Q: The target is [ribosomal protein bS18]-alanine N-acetyltransferase from Lachnospiraceae.

Target sequence: MEIRKMEETDIDQVEKIENEIFSMPWTRKDFMDSITNSNQLYVVAVKENEVLGYCGLWNVAGEGQITNVAVKKTVRNQKIGFQMLSYLIKWGMQEKITAFTLEVRESNKPAIHLYKKLGFRAEGLRKNFYEKPKEDAVIMWKYSEDTDINYH

Starting minibinder: SIDGLTKEELKEAVRQEFRYLAKFGSNSEISAFVPAIENLNSLSFEELKELYNEIVKVIEERLQ

Predicted structure:
């Protein structure tokens, strides 16, 4: 399995996964724009030419807003998500991001656990952030100066 | 209810709404605000209010 930057040739598979997981999926154009935009970083996990997952962020004013984290249902485990996000965070710090943030459903305890392992902390809540069903989001932050995690 | 905020509180309110938009918006919707977000410190109080209201309007239209 390889973790690398997303490329145009990945986007057909990425779009298929996006449409399966999210109620308001990004379009092919959104993904195409994301790989050419200097404010966006996108990563894929690939095995034997199959995209297993992807994640990305917006880099604006030195803050990385993590927007998509997706792993195919058939290969879901915390290790693929952990590896992709570790790669994304390392790349973001090279791009001078000083803080990372994300939102996650309050009920999604496995994802919250994963983000805590990556050094994110719960710092707030946004009521009714999610739809279908309506649910609050836990707002989590990781600061680049809090890098006690020894992932190499 | 943003009229009662300090300039620093208003900048943070703008950042929070932008982060919210960034979760759901199209690439073009989000990209439209990036220059303003990167230059928040150069905006007047009135410009910050206008920016806040513009972001909220896009969010509200998206959620309808």
């Amino acid at each position: 399995m390889e973790i690398r930057k997303m490329e145009e040739t990945d986007i057909d598979q990425v779009e298929k996964i996006e449409n399966e997981i999210f109620s308001m999926p990004w379009t092919r154009k959104d993904f195409m724009d994301s790989i050419t935009n200097s404010n966006q970083l996108y990563v894929v996990a690939v095995k034997e030419n199959e995209v297993l997952g992807y994640c990305g962020l917006w880099n604006v004013a030195g803050e990385g807003q993590i927007t998509n984290v997706a792993v195919k249902k058939t290969v879901r485990n915390q290790k693929i998500g952990f590896q992709m996000l570790s790669y994304l965070i390392k790349w973001g710090m090279q791009e001078k991001i000083t803080a990372f943030t994300l939102e996650v459903r309050e009920s999604n305890k496995p994802a919250i656990h994963l983000y805590k392992k990556l050094g994110f902390r719960a710092e707030g809540l946004r009521k009714n952030f999610y739809e279908k069903p309506k649910e609050d989001a836990v707002i989590m932050w990781k600061y680049s100066e809090d890098t006690d995690i020894n992932y190499h | 209810s943003i009229d009662g905020l300090t300039k620093e509180e208003l900048k943070e309110a703008v950042r929070q709404e932008f982060r919210y938009l960034a979760k759901f918006g199209s690439n073009s919707e989000i990209s439209a605000f990036v220059p303003a977000i990167e230059n928040l410190n150069s905006l007047s109080f009135e410009e910050l209010k206008e920016l806040y209201n513009e972001i909220v309007k896009v969010i509200e239209e998206r959620l309808q």

All structures and binding outcomes here are computed predictions, not measurements.

What does replacing the binder's Phe18 with Met do?

A: It gives a large predicted loss. In helix 1, Phe18 rests against target Val60; with Met, the binder has no reliable placement. A rigid ring may fit there better than a flexible chain.

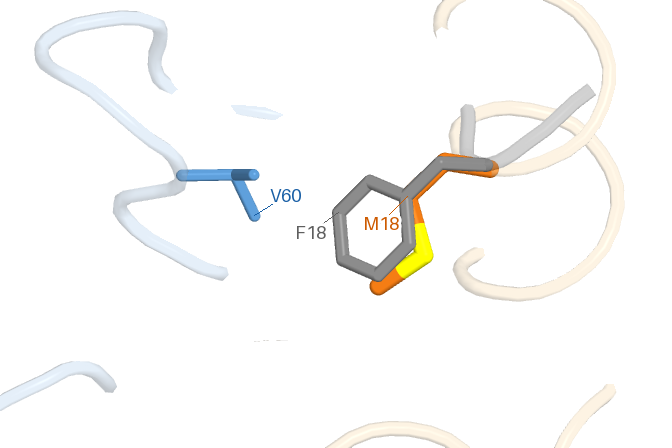
Phe18 to Met beside target Val60, with the old side chain gray, the new one orange and target residues blue. Throughout, dashed lines are the polar contacts of just the one model drawn; the discussion ignores those that don't recur across predictions.

Q: What about Arg19 to Val with Phe24 to Glu?

A: This design is a far poorer predicted binder. Arg19 normally forms a salt bridge with target Glu63 and lies against target Gln65 and Trp141, while Phe24 meets target Phe129. No dependable complex emerges, and either replacement could be responsible.

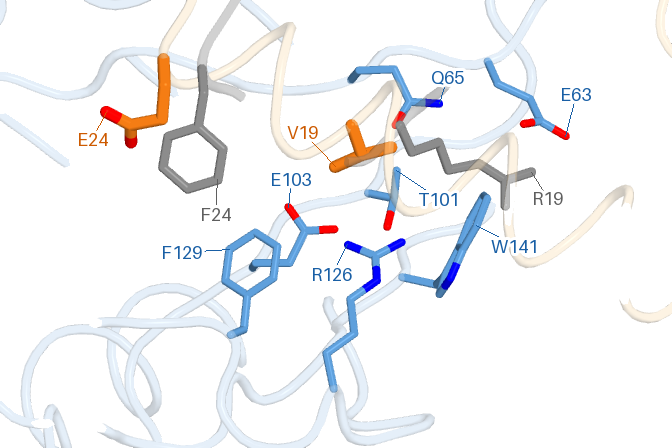
Arg19 to Val and Phe24 to Glu, with target Glu63, Gln65, Phe129 and Trp141.

Q: And Phe24 to Trp alone?

A: The predicted effect is about neutral, so the starting design remains the running best. Trp keeps target Phe129 and reaches target Tyr130, suggesting that this aromatic patch accepts a larger ring without rewarding it.

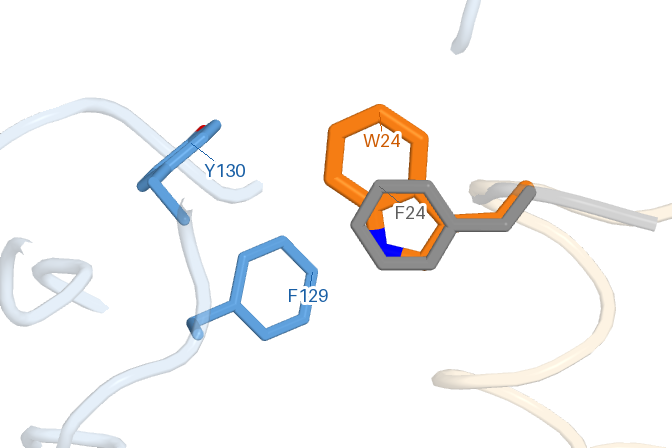
Phe24 to Trp beside target Phe129 and Tyr130.

Q: How does Ile37 to Met fare, in helix 2?

A: It brings a predicted gain and becomes the running best. Ile sits against target Val60, which Met only grazes. Elsewhere, binder Gln16 gains a backbone hydrogen bond to target Arg126 and binder Phe24 reaches target Tyr130, so the benefit may be indirect.

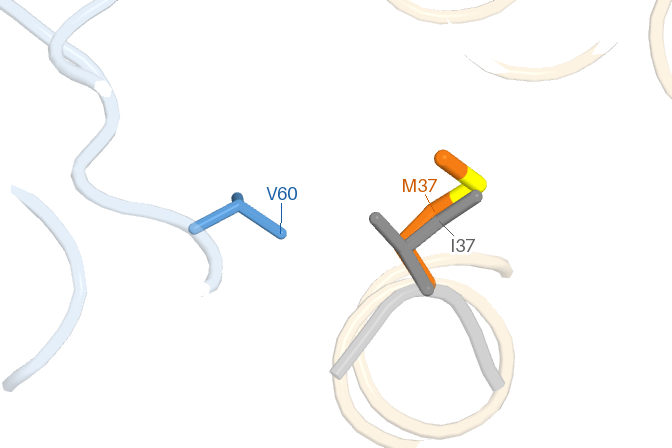
Ile37 to Met beside target Val60.

Q: With Met37 in place, what does Phe18 to Met do?

A: The predicted effect is again strongly negative. Without the ring against target Val60, the binder's position is once more uncertain.

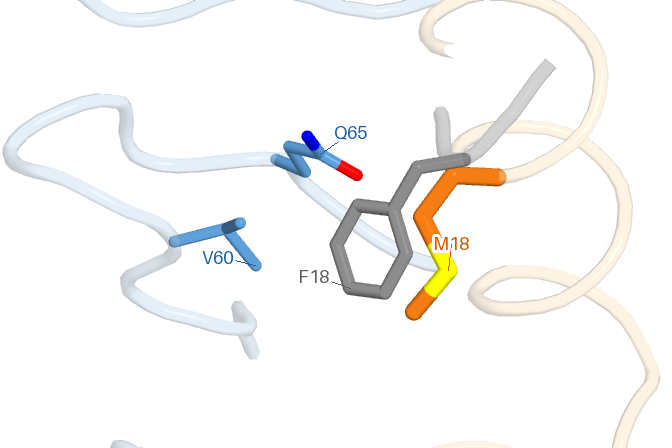
Phe18 to Met with target Val60 and Gln65.

Q: What comes of Ala22 to Leu with Arg62 to Met?

A: The design is a better predicted binder, and both replacements carry forward. Ala22 hardly reaches target Trp58 and Gln65, whereas Leu settles against both, plausibly filling a gap. In helix 3, Met62 has less contact with target Met24 than Arg does. Neither replacement can be credited alone.

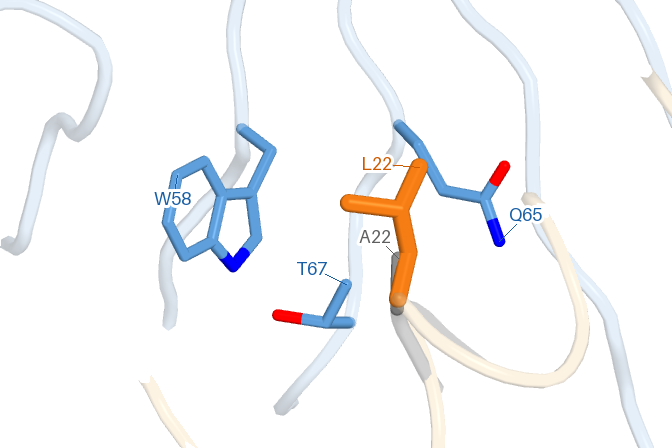
Ala22 to Leu with target Trp58, Gln65 and Thr67.

Q: And Arg19 to Asn with Asn27 to Trp?

A: That is a large predicted loss. The short, neutral Asn19 loses the salt bridge to target Glu63. Trp27 spreads over the target helix around Asp33 and Ser34, but gives up Asn's hydrogen bonds with target Asp30. Added bulk apparently cannot make up for these polar links.

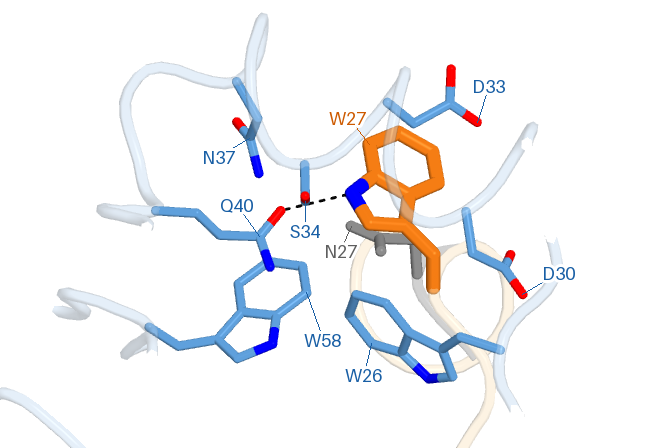
Asn27 to Trp with target Asp30, Asp33, Ser34, Gln40 and Trp58.

Q: What does Ile30 to Leu do?

A: It makes a much poorer predicted binder. Both side chains touch target Trp58, but binder Arg19 shifts from the target's Glu63, Gln65 and Trp141 to its Thr101 and Glu103. Different branching in helix 2 may alter how the whole binder sits.

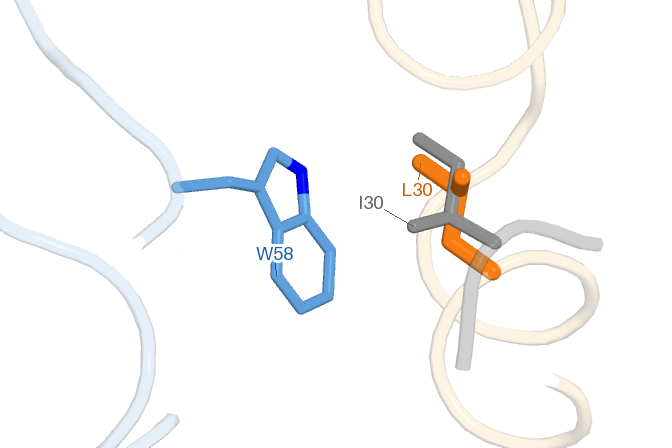
Ile30 to Leu beside target Trp58.

Q: How about Phe18 to Arg with Leu63 to His?

A: The predicted effect is strongly negative. Arg18 still touches target Val60, and both it and binder Arg15 pair with target Glu63, while binder Arg19 loses that partner. The arginines may be competing for one acid. Neither Leu63 nor His63 holds a steady target contact.

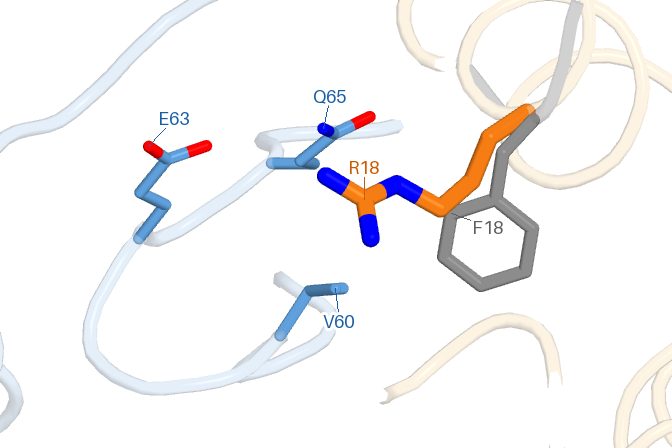
Phe18 to Arg with target Val60, Glu63 and Gln65.

Q: And Ser31 to Val with Glu38 to Arg?

A: A large predicted loss follows. Ser31 only skims target Asn37 and Trp58, while Glu38 hydrogen-bonds to target Asn39. Reversing that charge could matter, but the new complex is too uncertain to explain the result.

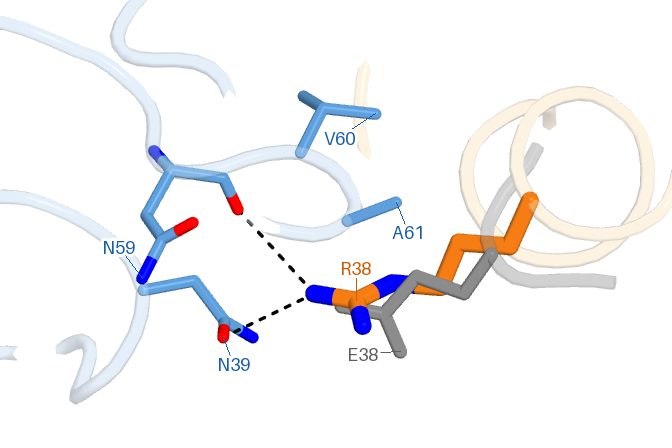
Glu38 to Arg with target Asn39, Asn59, Val60 and Ala61.

Q: What does Leu63 to His do by itself?

A: Predicted binding is essentially unchanged, and Leu stays. Leu has no steady partner here, and His merely brushes target Glu131. This points to Phe18 to Arg as the damaging half of the earlier pair.

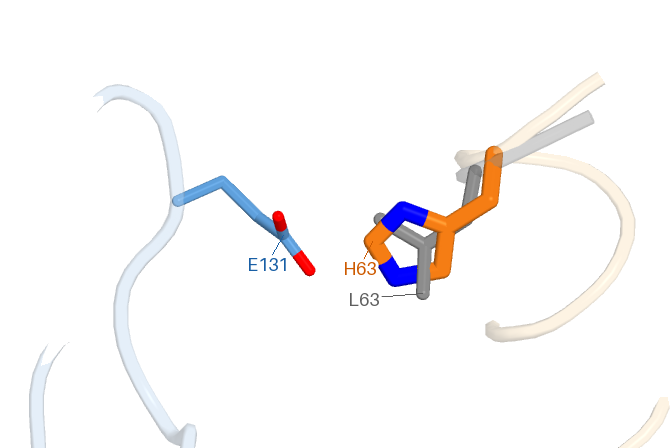
Leu63 to His beside target Glu131.

Q: What about Phe18 to Leu with Glu38 to Pro?

A: The result is a far poorer predicted binder. Leu18 scarcely reaches target Val60, Pro38 loses the hydrogen bond to target Asn39, and binder Arg19 again leaves target Glu63. Proline may also distort helix 2.

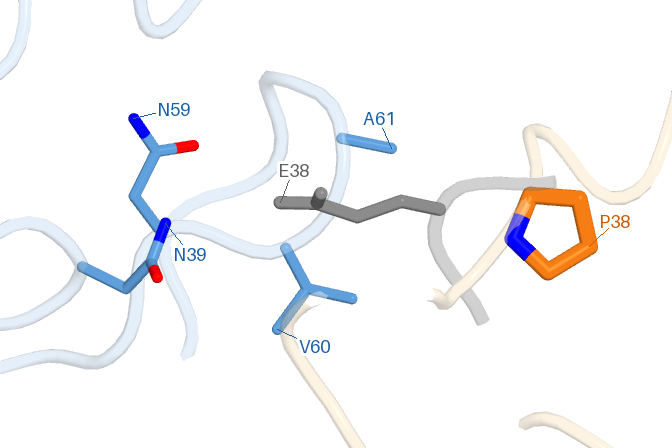
Glu38 to Pro with target Asn39, Val60 and Ala61.

Q: And Ile30 to Thr with Val34 to Pro?

A: Together they cause a large predicted loss. Both positions still meet target Trp58, but binder Asn27 loses that ring and binder Glu38 loses target Asn39. Thr is more polar than Ile, and Pro lacks the backbone hydrogen that helices use, so either could unsettle this face.

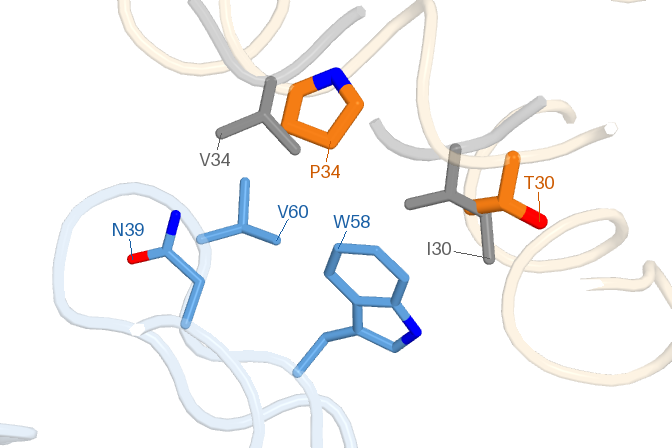
Ile30 to Thr and Val34 to Pro, with target Asn39, Trp58 and Val60.

Q: How does Arg19 to Asp with Ser26 to Ala fare?

A: Its predicted effect is strongly negative. Ser26, in the binder's loop, has only a glancing contact with target Asp30, whereas Asp19 puts an acid where Arg pairs with target Glu63. Repulsion is plausible, though there is no trustworthy bound structure to confirm it.

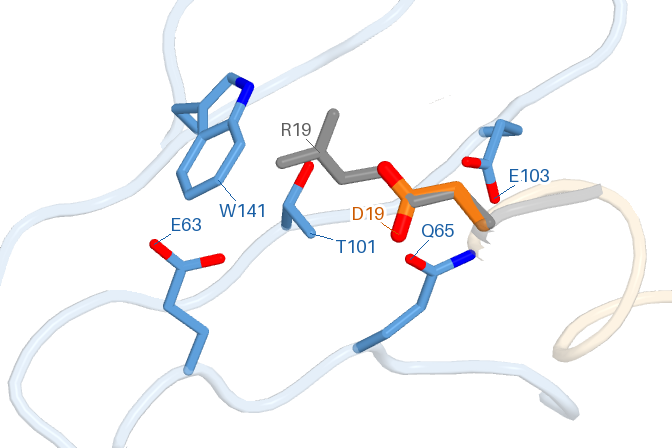
Arg19 to Asp, overlaid on the earlier design's pose, with target Glu63, Gln65, Glu103 and Trp141.

Q: What about Gln16 to Leu with Asn27 to Asp?

A: This is a much poorer predicted binder. Leu16 keeps the backbone hydrogen bond to target Arg126 and also leans on it. Asp27 loses one hydrogen bond with target Asp30 and brings negative charge close to target Asp33, which is probably unfavorable. Binder Arg19 also loses its salt bridge.

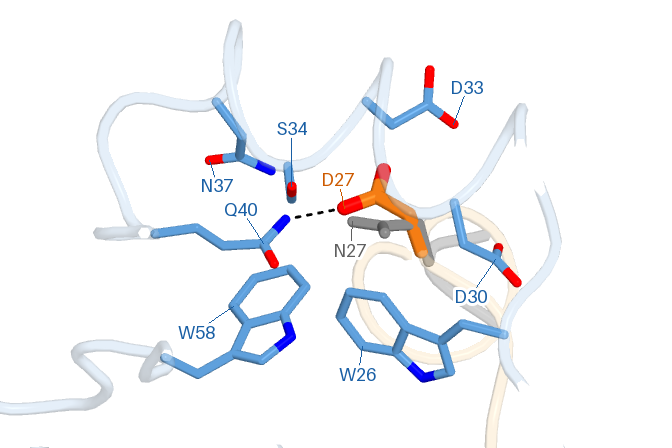
Asn27 to Asp with target Asp30, Asp33 and Gln40.

Q: And Lys23 to Arg with Gly25 to Leu?

A: The pair produces a large predicted loss. Arg23 stays against target Phe129 and Tyr130 but lacks Lys's hydrogen bond to the backbone of target Thr67, and binder Phe24 loses both rings. Leu25 drops the backbone hydrogen bond to target Trp26, perhaps because the loop needs glycine's flexibility.

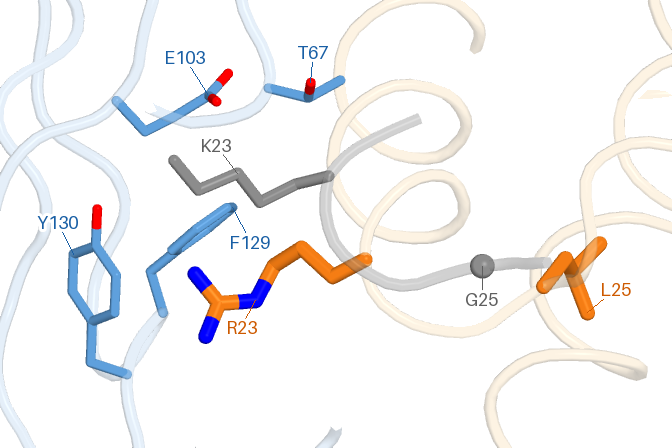
Lys23 to Arg and Gly25 to Leu, with target Thr67, Glu103, Phe129 and Tyr130.

Q: What does Asn27 to Arg do alone?

A: The predicted effect is strongly negative. Asn hydrogen-bonds with target Asp30 and fits against target Asp33 and Trp58; with Arg, no convincing placement appears. Despite the nearby acids, size and hydrogen-bond geometry seem to matter more than opposite charge.

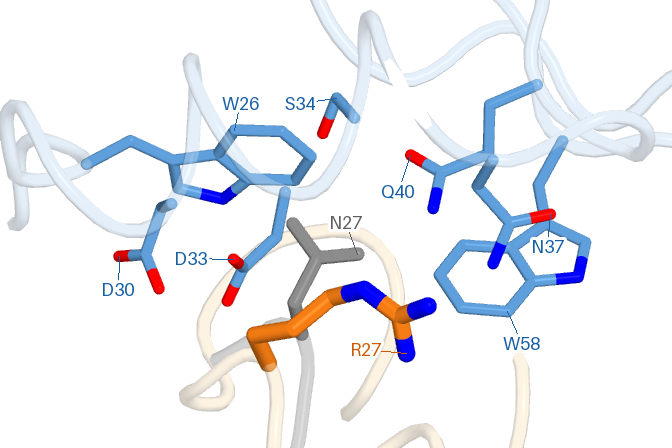
Asn27 to Arg with target Asp30, Asp33 and Trp58.

Q: How about Tyr20 to Lys with Leu22 to Val?

A: They yield a predicted gain, making this the running best. Lys20 keeps Tyr's contact with target Phe129, despite lying near the positive target Arg126. Val22, like Leu, meets target Trp58 and Gln65, and binder Phe18 now reaches that Gln65 too. The fit may be closer, but the contacts do not clearly explain the gain or separate the replacements.

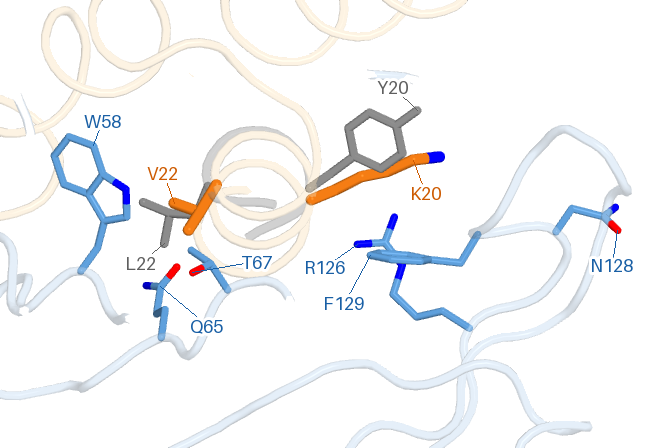
Tyr20 to Lys and Leu22 to Val, with target Trp58, Gln65, Arg126 and Phe129.

Q: And Phe24 to Ile?

A: That design is a poorer predicted binder. Phe lies against target Phe129 and Tyr130, while Ile leaves both and only grazes target Met24. Binder Gln16 and Glu17 also lose their links to target Arg126. Hydrophobicity without a ring seems insufficient here.

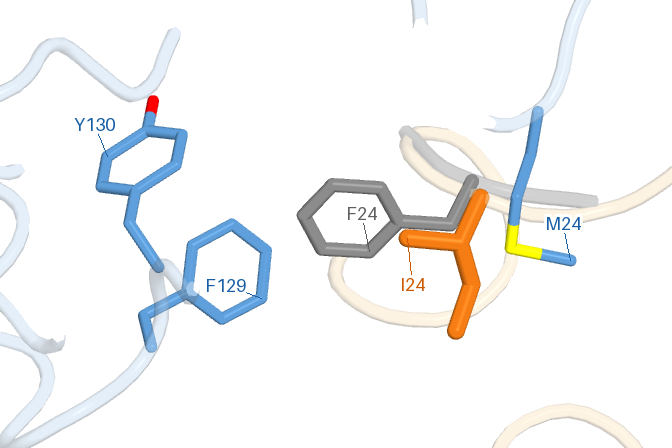
Phe24 to Ile with target Met24, Phe129 and Tyr130.

Q: Which design is best overall?

A: The one carrying Tyr20 to Lys, Ala22 to Val, Ile37 to Met and Arg62 to Met, a far better predicted binder than the start, with a confidently modelled interface.

Its sequence: SIDGLTKEELKEAVRQEFRKLVKFGSNSEISAFVPAMENLNSLSFEELKELYNEIVKVIEEMLQ

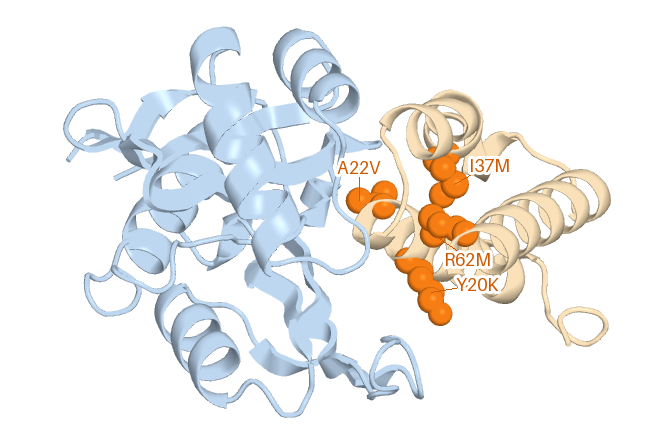
The final complex, with the target pale blue, the binder pale orange and side chains that differ from the start as orange spheres.

Q: What does this target want from a binder?

A: In helix 1, the predictions favor Phe18 against target Val60, Arg19 paired with target Glu63, a branched hydrophobic residue at 22 against target Trp58 and Gln65, and an aromatic ring at 24 beside target Phe129 and Tyr130. In helix 2, they favor compact, neutral Asn27 hydrogen-bonded to target Asp30, Ile30 on target Trp58, and Met over Ile at 37.

The binder's Lys20, Lys23, Gly25, Val34 and Glu38 also look worth keeping, although, as with positions 19 and 22, their replacements come only in pairs. The predictions argue against removing the ring at 18 or 24, putting charge or bulk at 27, introducing proline into helix 2, and making even conservative replacements that draw binder Arg19 away from target Glu63.